The chemical problem at this site is to cover hydrophobic side chains while accommodating the carboxylates scattered among them, since burying a charge without a partner costs energy. The target is a ParE-like toxin from a type II ParDE toxin-antitoxin system of Anaeroplasma, possibly a single domain of it, and the binder is an antibody Fv. All structures and effects on binding are computed, not measured, and may be mistaken.

Target sequence: MIYSYELTDLVIKDIDDTLNYISNKLCNKKAAIDLMNNIEACINNICAFPLSYSNCNYYLIKDDSIRHAVIKNYILVFKIYDNKIIFLRFKYSKQNKIL

Starting antibody: VH: QVQLVQSGAEVKKPGSSVKVSCKASGGESNRPFFGWVRQAPGQGLEWVGSVYLLIGYANYARKFQGRVTITADKSSNIAYMELTSLRFEDTAVYYCARLRYYRVSYYGDPDPDKVQVWGQGTTVTVSS VL: QSALTQPPSASGSPGQSVTISCTGTYNEGVNINRVSWYQQHAGKVPKLMIFEVSNRPSGVPDRFSGSKSGNTASLTVSGLQAEDEADYYCSSQKVLSFVGVFGGGTKLTVL

Folding the sequences together gives this model.
């Protein structure tokens, strides 16, 4: 079964800010495009197999519906809500810390 | 309240080029994408491509690859679509649209700004 | 030829329900789980009626509903009214780049 999805304002801003930074501040448009494509692929896989991703304590609370995926040096935090996947945040990962 | 206003109708000869503009006006907009869709007379809708304003990244439908260039000016909020080597089959109405991510809050509340906005269309006629 | 297949026409009488199908295969740029539906009256611009299979934008009457089963998405118009006579298109688009495809369209006639 494949879930439908929705994006929050925060995840949209996180993704836009990250891609803009890589493309325009770091002057690496190709890396920004590659990351965009990796995020697209990850979203598709999450919608197909959301339970294959680990629980996430991003909010430092106990919500078993919140999970994450790793994309290069970033994490994509999502929630299983009703019959949908809600994408919450996209943040640079320092391996052991979550904002 | 956001409106998309497109440039006027064009009559072109085969082999020439056309450039259609689309300006967002009438309200605040922070959506980063413009899309271009065309419709030939009596035919269905067809994607031409899109542009991501923040990084200037354009994506084209395979049918148009090599003949179309989609650009945008983030500062003026204008998108452009240029189609070269025009053919009779390129006769169509060309629409721009402000593309949107569909959004909810963390708690599932809907985003009130979910309506897509389309331009009025620009008729391009290719004739000899 | 489109990767999304719709019947060329559909019809119903006022007050009835009509269902329009959109059949596709998962491939590059096409995902039946991300189908949108557009309404287009003659001479008018398209209007988004359904997004993400079943979600209705603000201002669209609740008599328009969307669903999917297998490789087929469906638009159902219940309580059919004369103003529902229009062309209806399904579309599938990538999440971030928005490149996608339209179905061939279905002309809905209200008898």
């Amino acid at each position: 079964m494949i879930y439908s999805y929705e994006l929050t304002d925060l995840v949209i801003k996180d993704i836009d800010d990250t891609l803009n930074y890589i493309s325009n501040k770091l002057c690496n448009k190709k890396a920004a495009i590659d990351l965009m494509n990796n995020i697209e692929a990850c979203i598709n896989n999450i919608c197909a197999f959301p339970l294959s991703y680990s629980n996430c304590n991003y909010y430092l609370i106990k919500d078993d519906s919140i999970r994450h995926a790793v994309i290069k040096n970033y994490i994509l935090v999502f929630k299983i809500y009703d019959n949908k996947i809600i994408f919450l945040r996209f943040k640079y990962s320092k391996q052991n810390k979550i904002l | 309240q956001v409106q998309l206003v497109q440039s006027g109708a064009e009559v072109k000869k085969p082999g020439s080029s056309v450039k259609v503009s689309c300006k967002a006006s009438g309200g605040e907009s922070n959506r980063p994408f413009f899309g271009w869709v065309r419709q030939a007379p009596g035919q269905g809708l067809e994607w031409v491509g899109s542009v991501y304003l923040l990084i200037g990244y354009a994506n084209y439908a395979r049918k148009f690859q090599g003949r179309v260039t989609i650009t945008a000016d983030k500062s003026s909020n204008i998108a452009y679509m240029e189609l070269t080597s025009l053919r009779f089959e390129d006769t169509a109405v060309y629409y721009c649209a402000r593309l949107r991510y569909y959004r909810v809050s963390y708690y599932g509340d809907p985003d009130p700004d979910k309506v897509q906005v389309w331009g009025q269309g620009t008729t391009v006629t290719v004739s000899s | 030829q489109s990767a999304l297949t719709q019947p060329p026409s559909a019809s119903g009488s006022p007050g009835q329900s009509v269902t329009i199908s959109c059949t596709g295969t998962y491939n590059e740029g096409v995902n039946i789980n991300r189908v949108s539906w557009y309404q287009q009256h003659a001479g008018k611009v398209p209007k988004l009626m359904i997004f993400e299979v079943s979600n209705r934008p603000s201002g669209v009457p609740d008599r328009f509903s969307g669903s999917k089963s297998g490789n087929t998405a469906s638009l159902t118009v219940s309580g059919l009214q004369a103003e529902d006579e229009a062309d209806y298109y399904c579309s599938s688009q990538k999440v971030l780049s928005f490149v996608g495809v339209f179905g061939g369209g279905t002309k809905l006639t209200v008898l």

Numbering is sequential along each chain. Antibody residues are labelled heavy-chain or light-chain, and unlabelled residues belong to the target. At the outset, CDR-H2 lies against a helical patch that includes Leu19, Ile33 and Met36, CDR-H3 pairs with the strand at Leu7, and the light chain covers Tyr5 and the helix around Glu40. Each round is compared with the reference, the best design so far.

Round 1 combines heavy-chain Y101R and R103F with light-chain N33L, and the product is expected to be a stronger binder. In CDR-H3, heavy-chain Arg101 trades packing against Leu7 and Ile12 for a salt bridge to Asp16. Heavy-chain Phe103 makes the opposite trade, giving up a salt bridge to Asp9 while reaching Ile12. Charge and ring have changed places, perhaps fitting this mixed surface better. Light-chain Leu33 adds a contact with Ser4. All three mutations enter the reference.

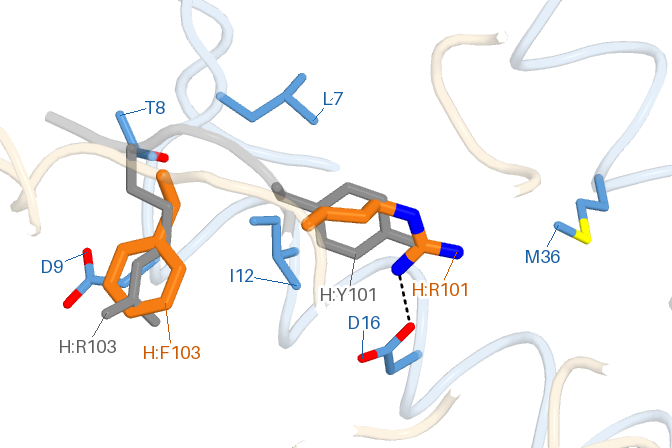
Heavy-chain R103F and Y101R near Asp9, Ile12 and Asp16, with old side chains gray, new ones orange and target residues blue. The close-ups each come from a single predicted structure, whose polar contacts are dashed; the description keeps to bonds found in a majority of the models.

Heavy-chain I55H and Y57L with light-chain N31A, in round 2, are computed to be about neutral. Heavy-chain His55 exchanges Ser23 for Asn20, while heavy-chain Leu57 keeps the former tyrosine's contacts with Ile33 and Met36 and spreads to Ser23, Lys29 and Ala32. Light-chain position 31 remains unengaged. The extra contacts bring no net gain, and the reference stands.

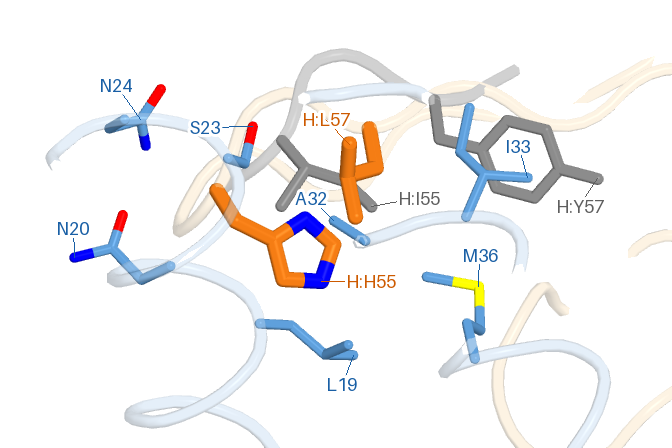
Heavy-chain I55H and Y57L beside Leu19, Asn20, Ile33 and Met36.

In round 3, heavy-chain Y57R with light-chain K94D is computed to be strongly unfavorable. No reliable bound arrangement emerges, so only the old contacts offer clues. The arginine replaces a ring lying on hydrophobic Ile33 and Met36, and the aspartate replaces a lysine at the edge of Glu40. Either charge could be misplaced, and neither is kept.

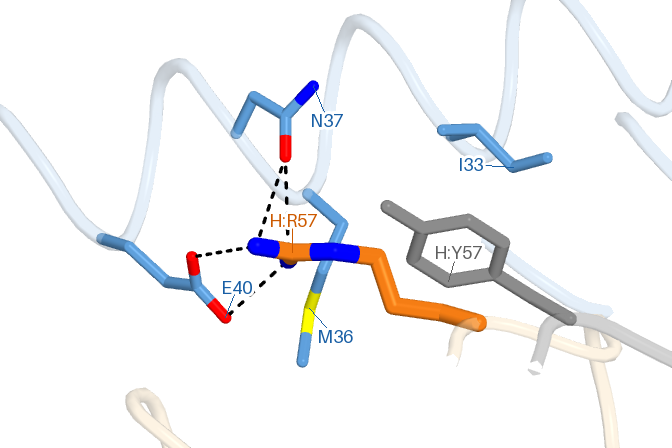
Heavy-chain Y57R with Ile33 and Met36.

Round 4 tries heavy-chain Y57I and F103L, giving what is expected to be a much weaker binder. Heavy-chain Ile57 still meets Ile33 and Met36 and adds Ala32, while heavy-chain Leu103 holds Ile12 but loses Asp9. Both remain hydrophobic, so shape may be the difficulty. The pair is discarded.

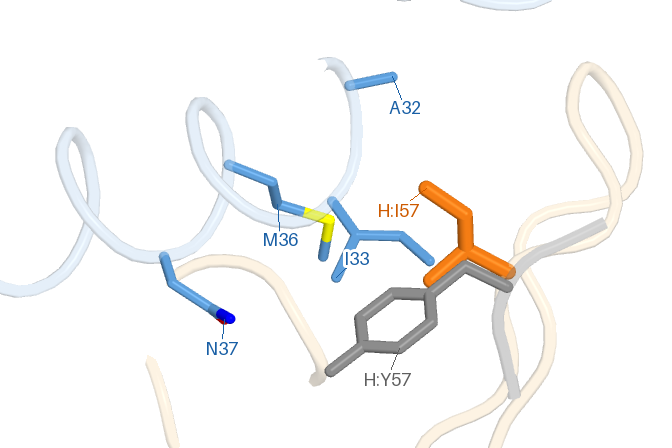
Heavy-chain Y57I beside Ala32, Ile33 and Met36.

Round 5 introduces heavy-chain I55L and S105A and light-chain V95I, together computed to be highly unfavorable. Heavy-chain Leu55 loses Ser23, and the backbone hydrogen bond from heavy-chain Leu54 to Asn24 disappears. Heavy-chain position 105 stays peripheral, and light-chain Ile95 reproduces the valine's contacts. Moving a methyl branch may have unsettled CDR-H2, though these modest changes hardly explain so large a penalty. The reference is unchanged.

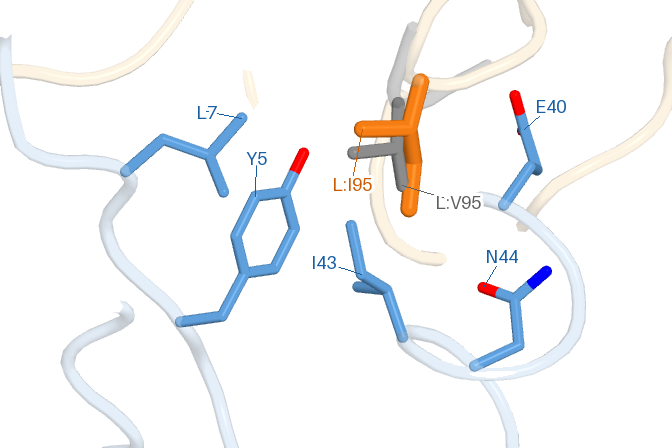
Light-chain V95I among Tyr5, Glu40 and Ile43.

With heavy-chain Y106D and light-chain N31Y, the round 6 design is expected to be a weaker binder. Heavy-chain Tyr106 had packed against Leu10 and Tyr59 and hydrogen-bonded to Asp9 and Tyr59, whereas the short aspartate holds nothing. Light-chain Tyr31 finds Ile2, but light-chain Leu33 loses it, so there seems to be little compensation. Both mutations are dropped.

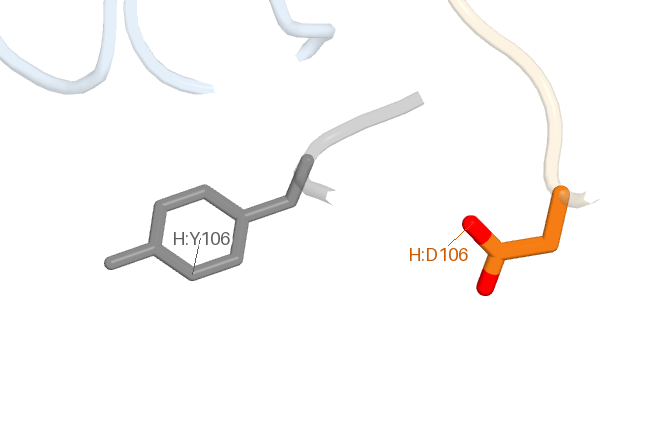
Heavy-chain Y106D, with the old binder overlaid on the new pose and no target residue near enough to draw.

Round 7 brings heavy-chain Y57M and R101V and light-chain Y26S, and the set is computed to be very unfavorable. Heavy-chain Met57 retains the ring's partners, and light-chain position 26 stays out of contact. Heavy-chain Val101 packs against Leu7 and Ile12 but cannot form the salt bridge to Asp16. That loss may contribute, as may the methionine's flexibility. None is retained.

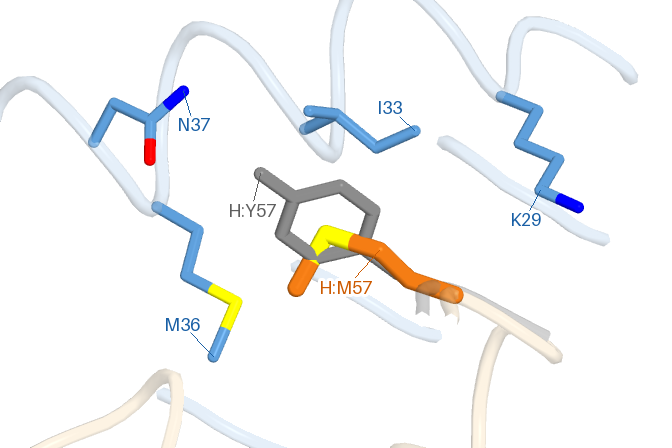
Heavy-chain Y57M near Ile33 and Met36.

Light-chain V30E and V95P follow in round 8, and the result is expected to be a stronger binder. Light-chain Glu30, previously a valine out of contact, only grazes Asn44. In CDR-L3, light-chain Pro95 preserves packing against Tyr5, Glu40 and Ile43 but loses a backbone hydrogen bond to Glu40. Proline restricts the backbone and may hold the loop in a suitable shape. Elsewhere, heavy-chain Arg101 settles against Leu7 and Ile12, and heavy-chain Tyr106 releases Asp9 and Tyr59. This design becomes the reference.

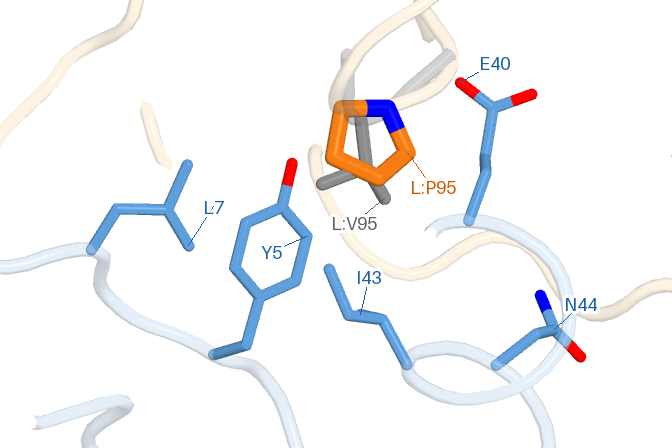
Light-chain V95P among Tyr5, Glu40 and Ile43.

Round 9 pairs heavy-chain L54P with light-chain I32F, a combination computed to be strongly unfavorable. Heavy-chain Pro54 keeps the backbone bond to Asn24 but lacks the leucine's reach to Asp16 and Asn20, which probably matters. Light-chain position 32 makes no lasting contact either way, although its neighbors lose their hold on Asn44. The reference stays.

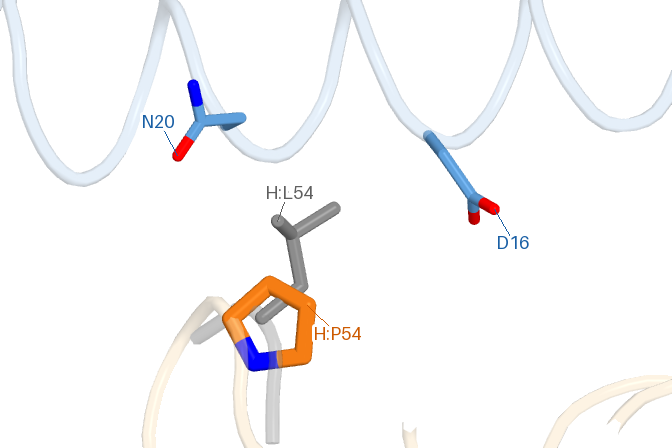
Heavy-chain L54P beside Asp16 and Asn20.

For round 10 the mutations are heavy-chain V104S and light-chain L96Y, and a much weaker binder is expected. Heavy-chain Ser104 gains a hydrogen bond to Glu6 but loses backbone pairing with Leu7. Light-chain Tyr96 reaches Ile15 in place of Ile39, and heavy-chain Arg101 and Phe103 both leave Ile12. New polar bonds apparently do not repay the disturbed packing, and the pair is set aside.

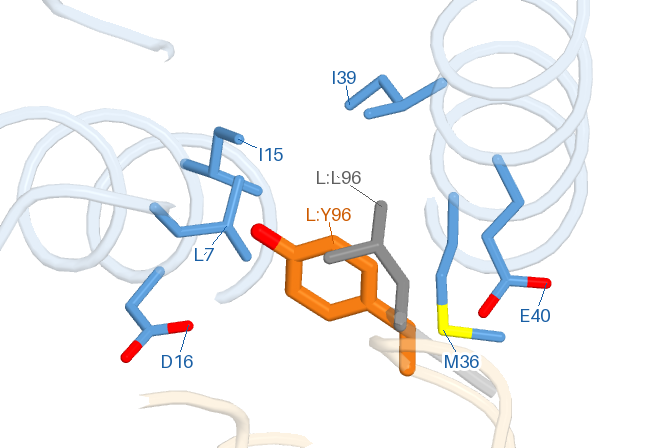
Light-chain L96Y among Ile15, Met36, Ile39 and Glu40.

Round 11, with heavy-chain Y52H, G56R and V104D, is computed to be unfavorable. Heavy-chain His52 loses the tyrosine's hydrogen bond to Asp16 and its packing against Met36. Heavy-chain Arg56 lacks the glycine's backbone bond to Lys29, and heavy-chain Asp104 puts negative charge near Glu6 and Asp9. Each is a plausible cost, and none is carried forward.

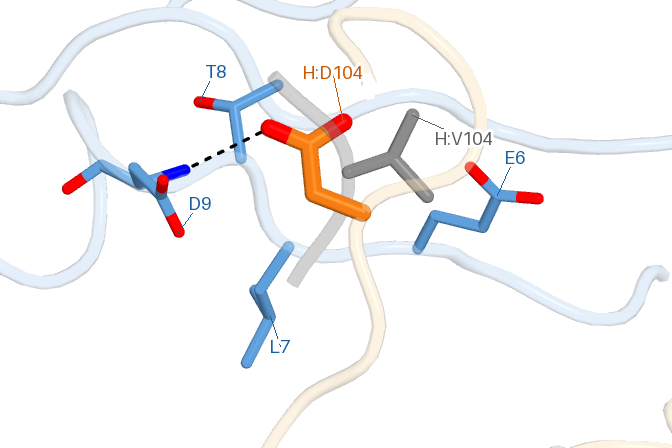
Heavy-chain V104D alongside Glu6, Leu7, Thr8 and Asp9.

Light-chain R34N and N55R make up round 12, which is computed to be favorable. Light-chain Asn34 packs against Tyr5 as the arginine did, and its hydrogen bond now goes to that residue's backbone. A short amide is well suited to an exposed strand edge. Light-chain Arg55, replacing an unengaged asparagine, just brushes Glu6 and may offer some charge attraction. Although CDR-H3 loses contacts with Leu7 and Ile12, both mutations join the reference.

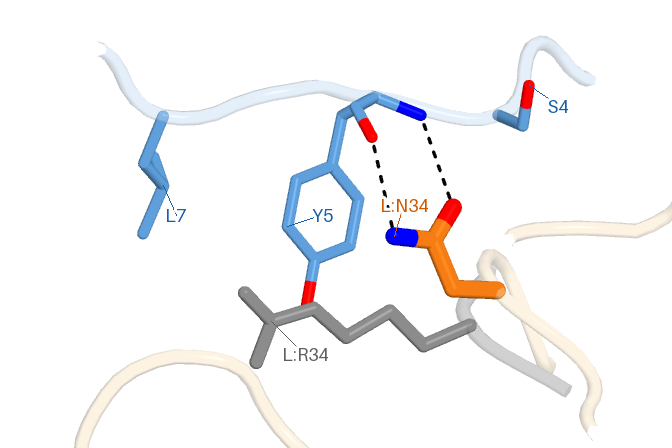
Light-chain R34N beside Ser4, Tyr5 and Leu7.

Round 13 combines heavy-chain I55L and Y57F with light-chain P95Y, and the design is expected to be a far weaker binder. As in round 5, heavy-chain Leu55 loses Ser23 and the neighboring bond to Asn24 goes. Heavy-chain Phe57 keeps its partners and adds Lys29. Light-chain Tyr95 reaches Leu7 and regains the backbone bond to Glu40, but no longer packs against Glu40 or Ile43, suggesting that it is too bulky. The reference holds.

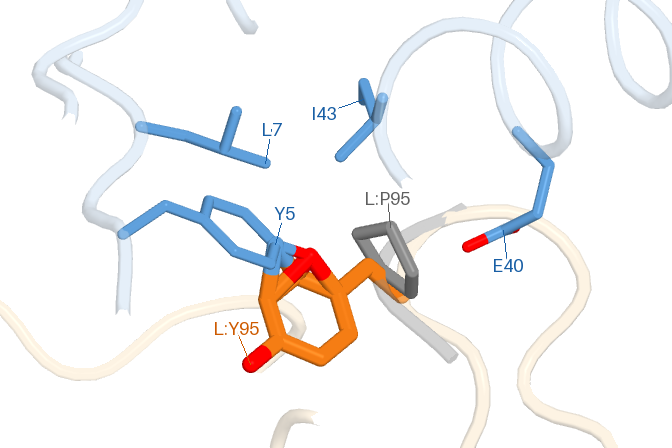
Light-chain P95Y with Tyr5, Leu7, Glu40 and Ile43.

In round 14, light-chain L96D and F98L are computed to be highly unfavorable. The antibody shifts on the target. Light-chain Asp96 loses the leucine's contacts with Ile15 and Ile39 and its backbone bond to Glu40, while light-chain Leu98 loses a marginal contact with Glu40. A carboxylate between hydrophobic residues and a glutamate is the likely problem. Neither mutation is kept.

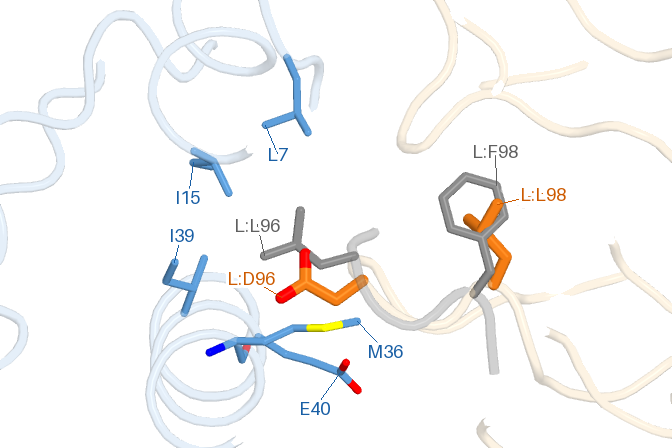
Light-chain L96D and F98L near Ile15, Met36, Ile39 and Glu40.

Round 15 tests heavy-chain Y57F and R101H, and the product is expected to be an about equally strong binder. Heavy-chain Phe57 still covers Ile33 and Met36, suggesting that the hydroxyl is dispensable. Heavy-chain His101 packs against Leu7 and Ile12 like the arginine, which in this reference no longer bridges to Asp16. Light-chain Arg55 gains a salt bridge to Glu6, but the reference is not displaced.

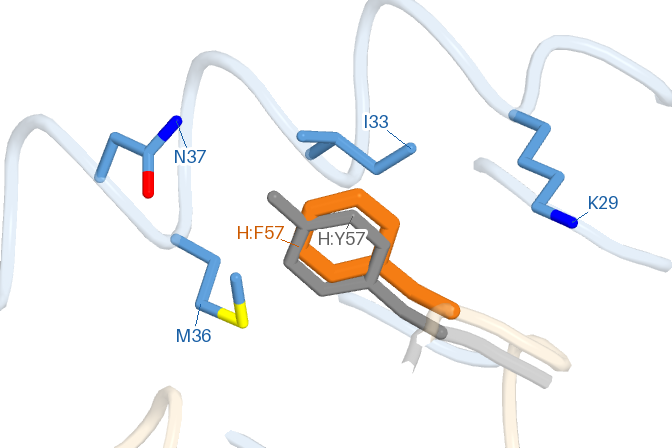
Heavy-chain Y57F beside Ile33 and Met36.

Heavy-chain F103Y and light-chain K94E, in round 16, are computed to be unfavorable. Heavy-chain position 103 makes only glancing contacts with either ring. Light-chain Glu94 gains a hydrogen bond to Asn44 but sets a negative charge against Glu40, where lysine had packed. Repulsion probably outweighs the new bond, and both are dropped.

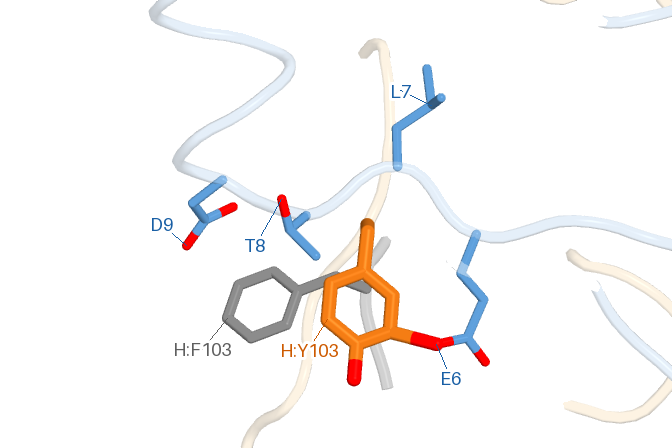
Heavy-chain F103Y near Glu6, Leu7 and Asp9.

The best design is therefore that of round 12, carrying heavy-chain Y101R and R103F and light-chain V30E, N33L, R34N, N55R and V95P. It is expected to be a much stronger binder than the starting antibody, and its interface is modelled with confidence.

Final antibody: VH: QVQLVQSGAEVKKPGSSVKVSCKASGGESNRPFFGWVRQAPGQGLEWVGSVYLLIGYANYARKFQGRVTITADKSSNIAYMELTSLRFEDTAVYYCARLRRYFVSYYGDPDPDKVQVWGQGTTVTVSS VL: QSALTQPPSASGSPGQSVTISCTGTYNEGENILNVSWYQQHAGKVPKLMIFEVSRRPSGVPDRFSGSKSGNTASLTVSGLQAEDEADYYCSSQKPLSFVGVFGGGTKLTVL

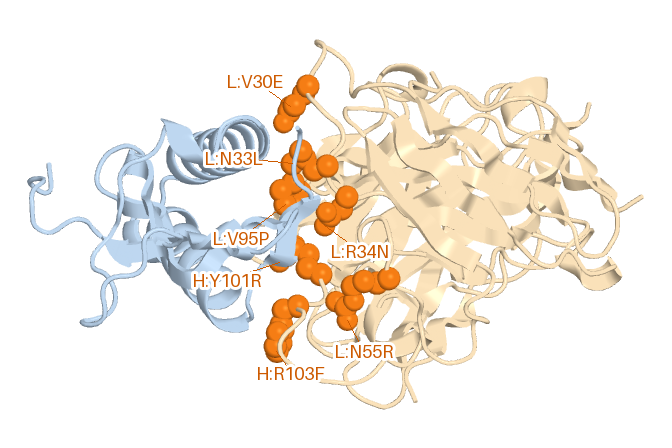
The final complex, with the target pale blue, the antibody pale orange and side chains that differ from the start as orange spheres.

Because mutations came in groups, individual preferences remain inferences. In CDR-H2, the predictions favor keeping heavy-chain Tyr52 bonded to Asp16, Leu54 and Ile55 against the helix from Asp16 to Asn24, and Gly56 bonded to Lys29. At heavy-chain position 57, tyrosine suits Ile33 and Met36, and phenylalanine or leucine can be tolerated. Heavy-chain position 101 accepts arginine or histidine over Leu7 and Ile12.

On the light chain, the predictions favor a short amide at position 34 for the Tyr5 backbone, leucine at 33 against Tyr5, Asn44 and Cys47, compact proline at 95 against Ile43, and leucine at 96 among Ile15, Met36 and Ile39. Light-chain Asn31 and Ser97 supply hydrogen bonds to Asn44 and Glu40, respectively. The predictions argue against carboxylates near Glu6, Asp9 or Glu40, charge on the Ile33 and Met36 patch, and large rings at light-chain positions 95 and 96.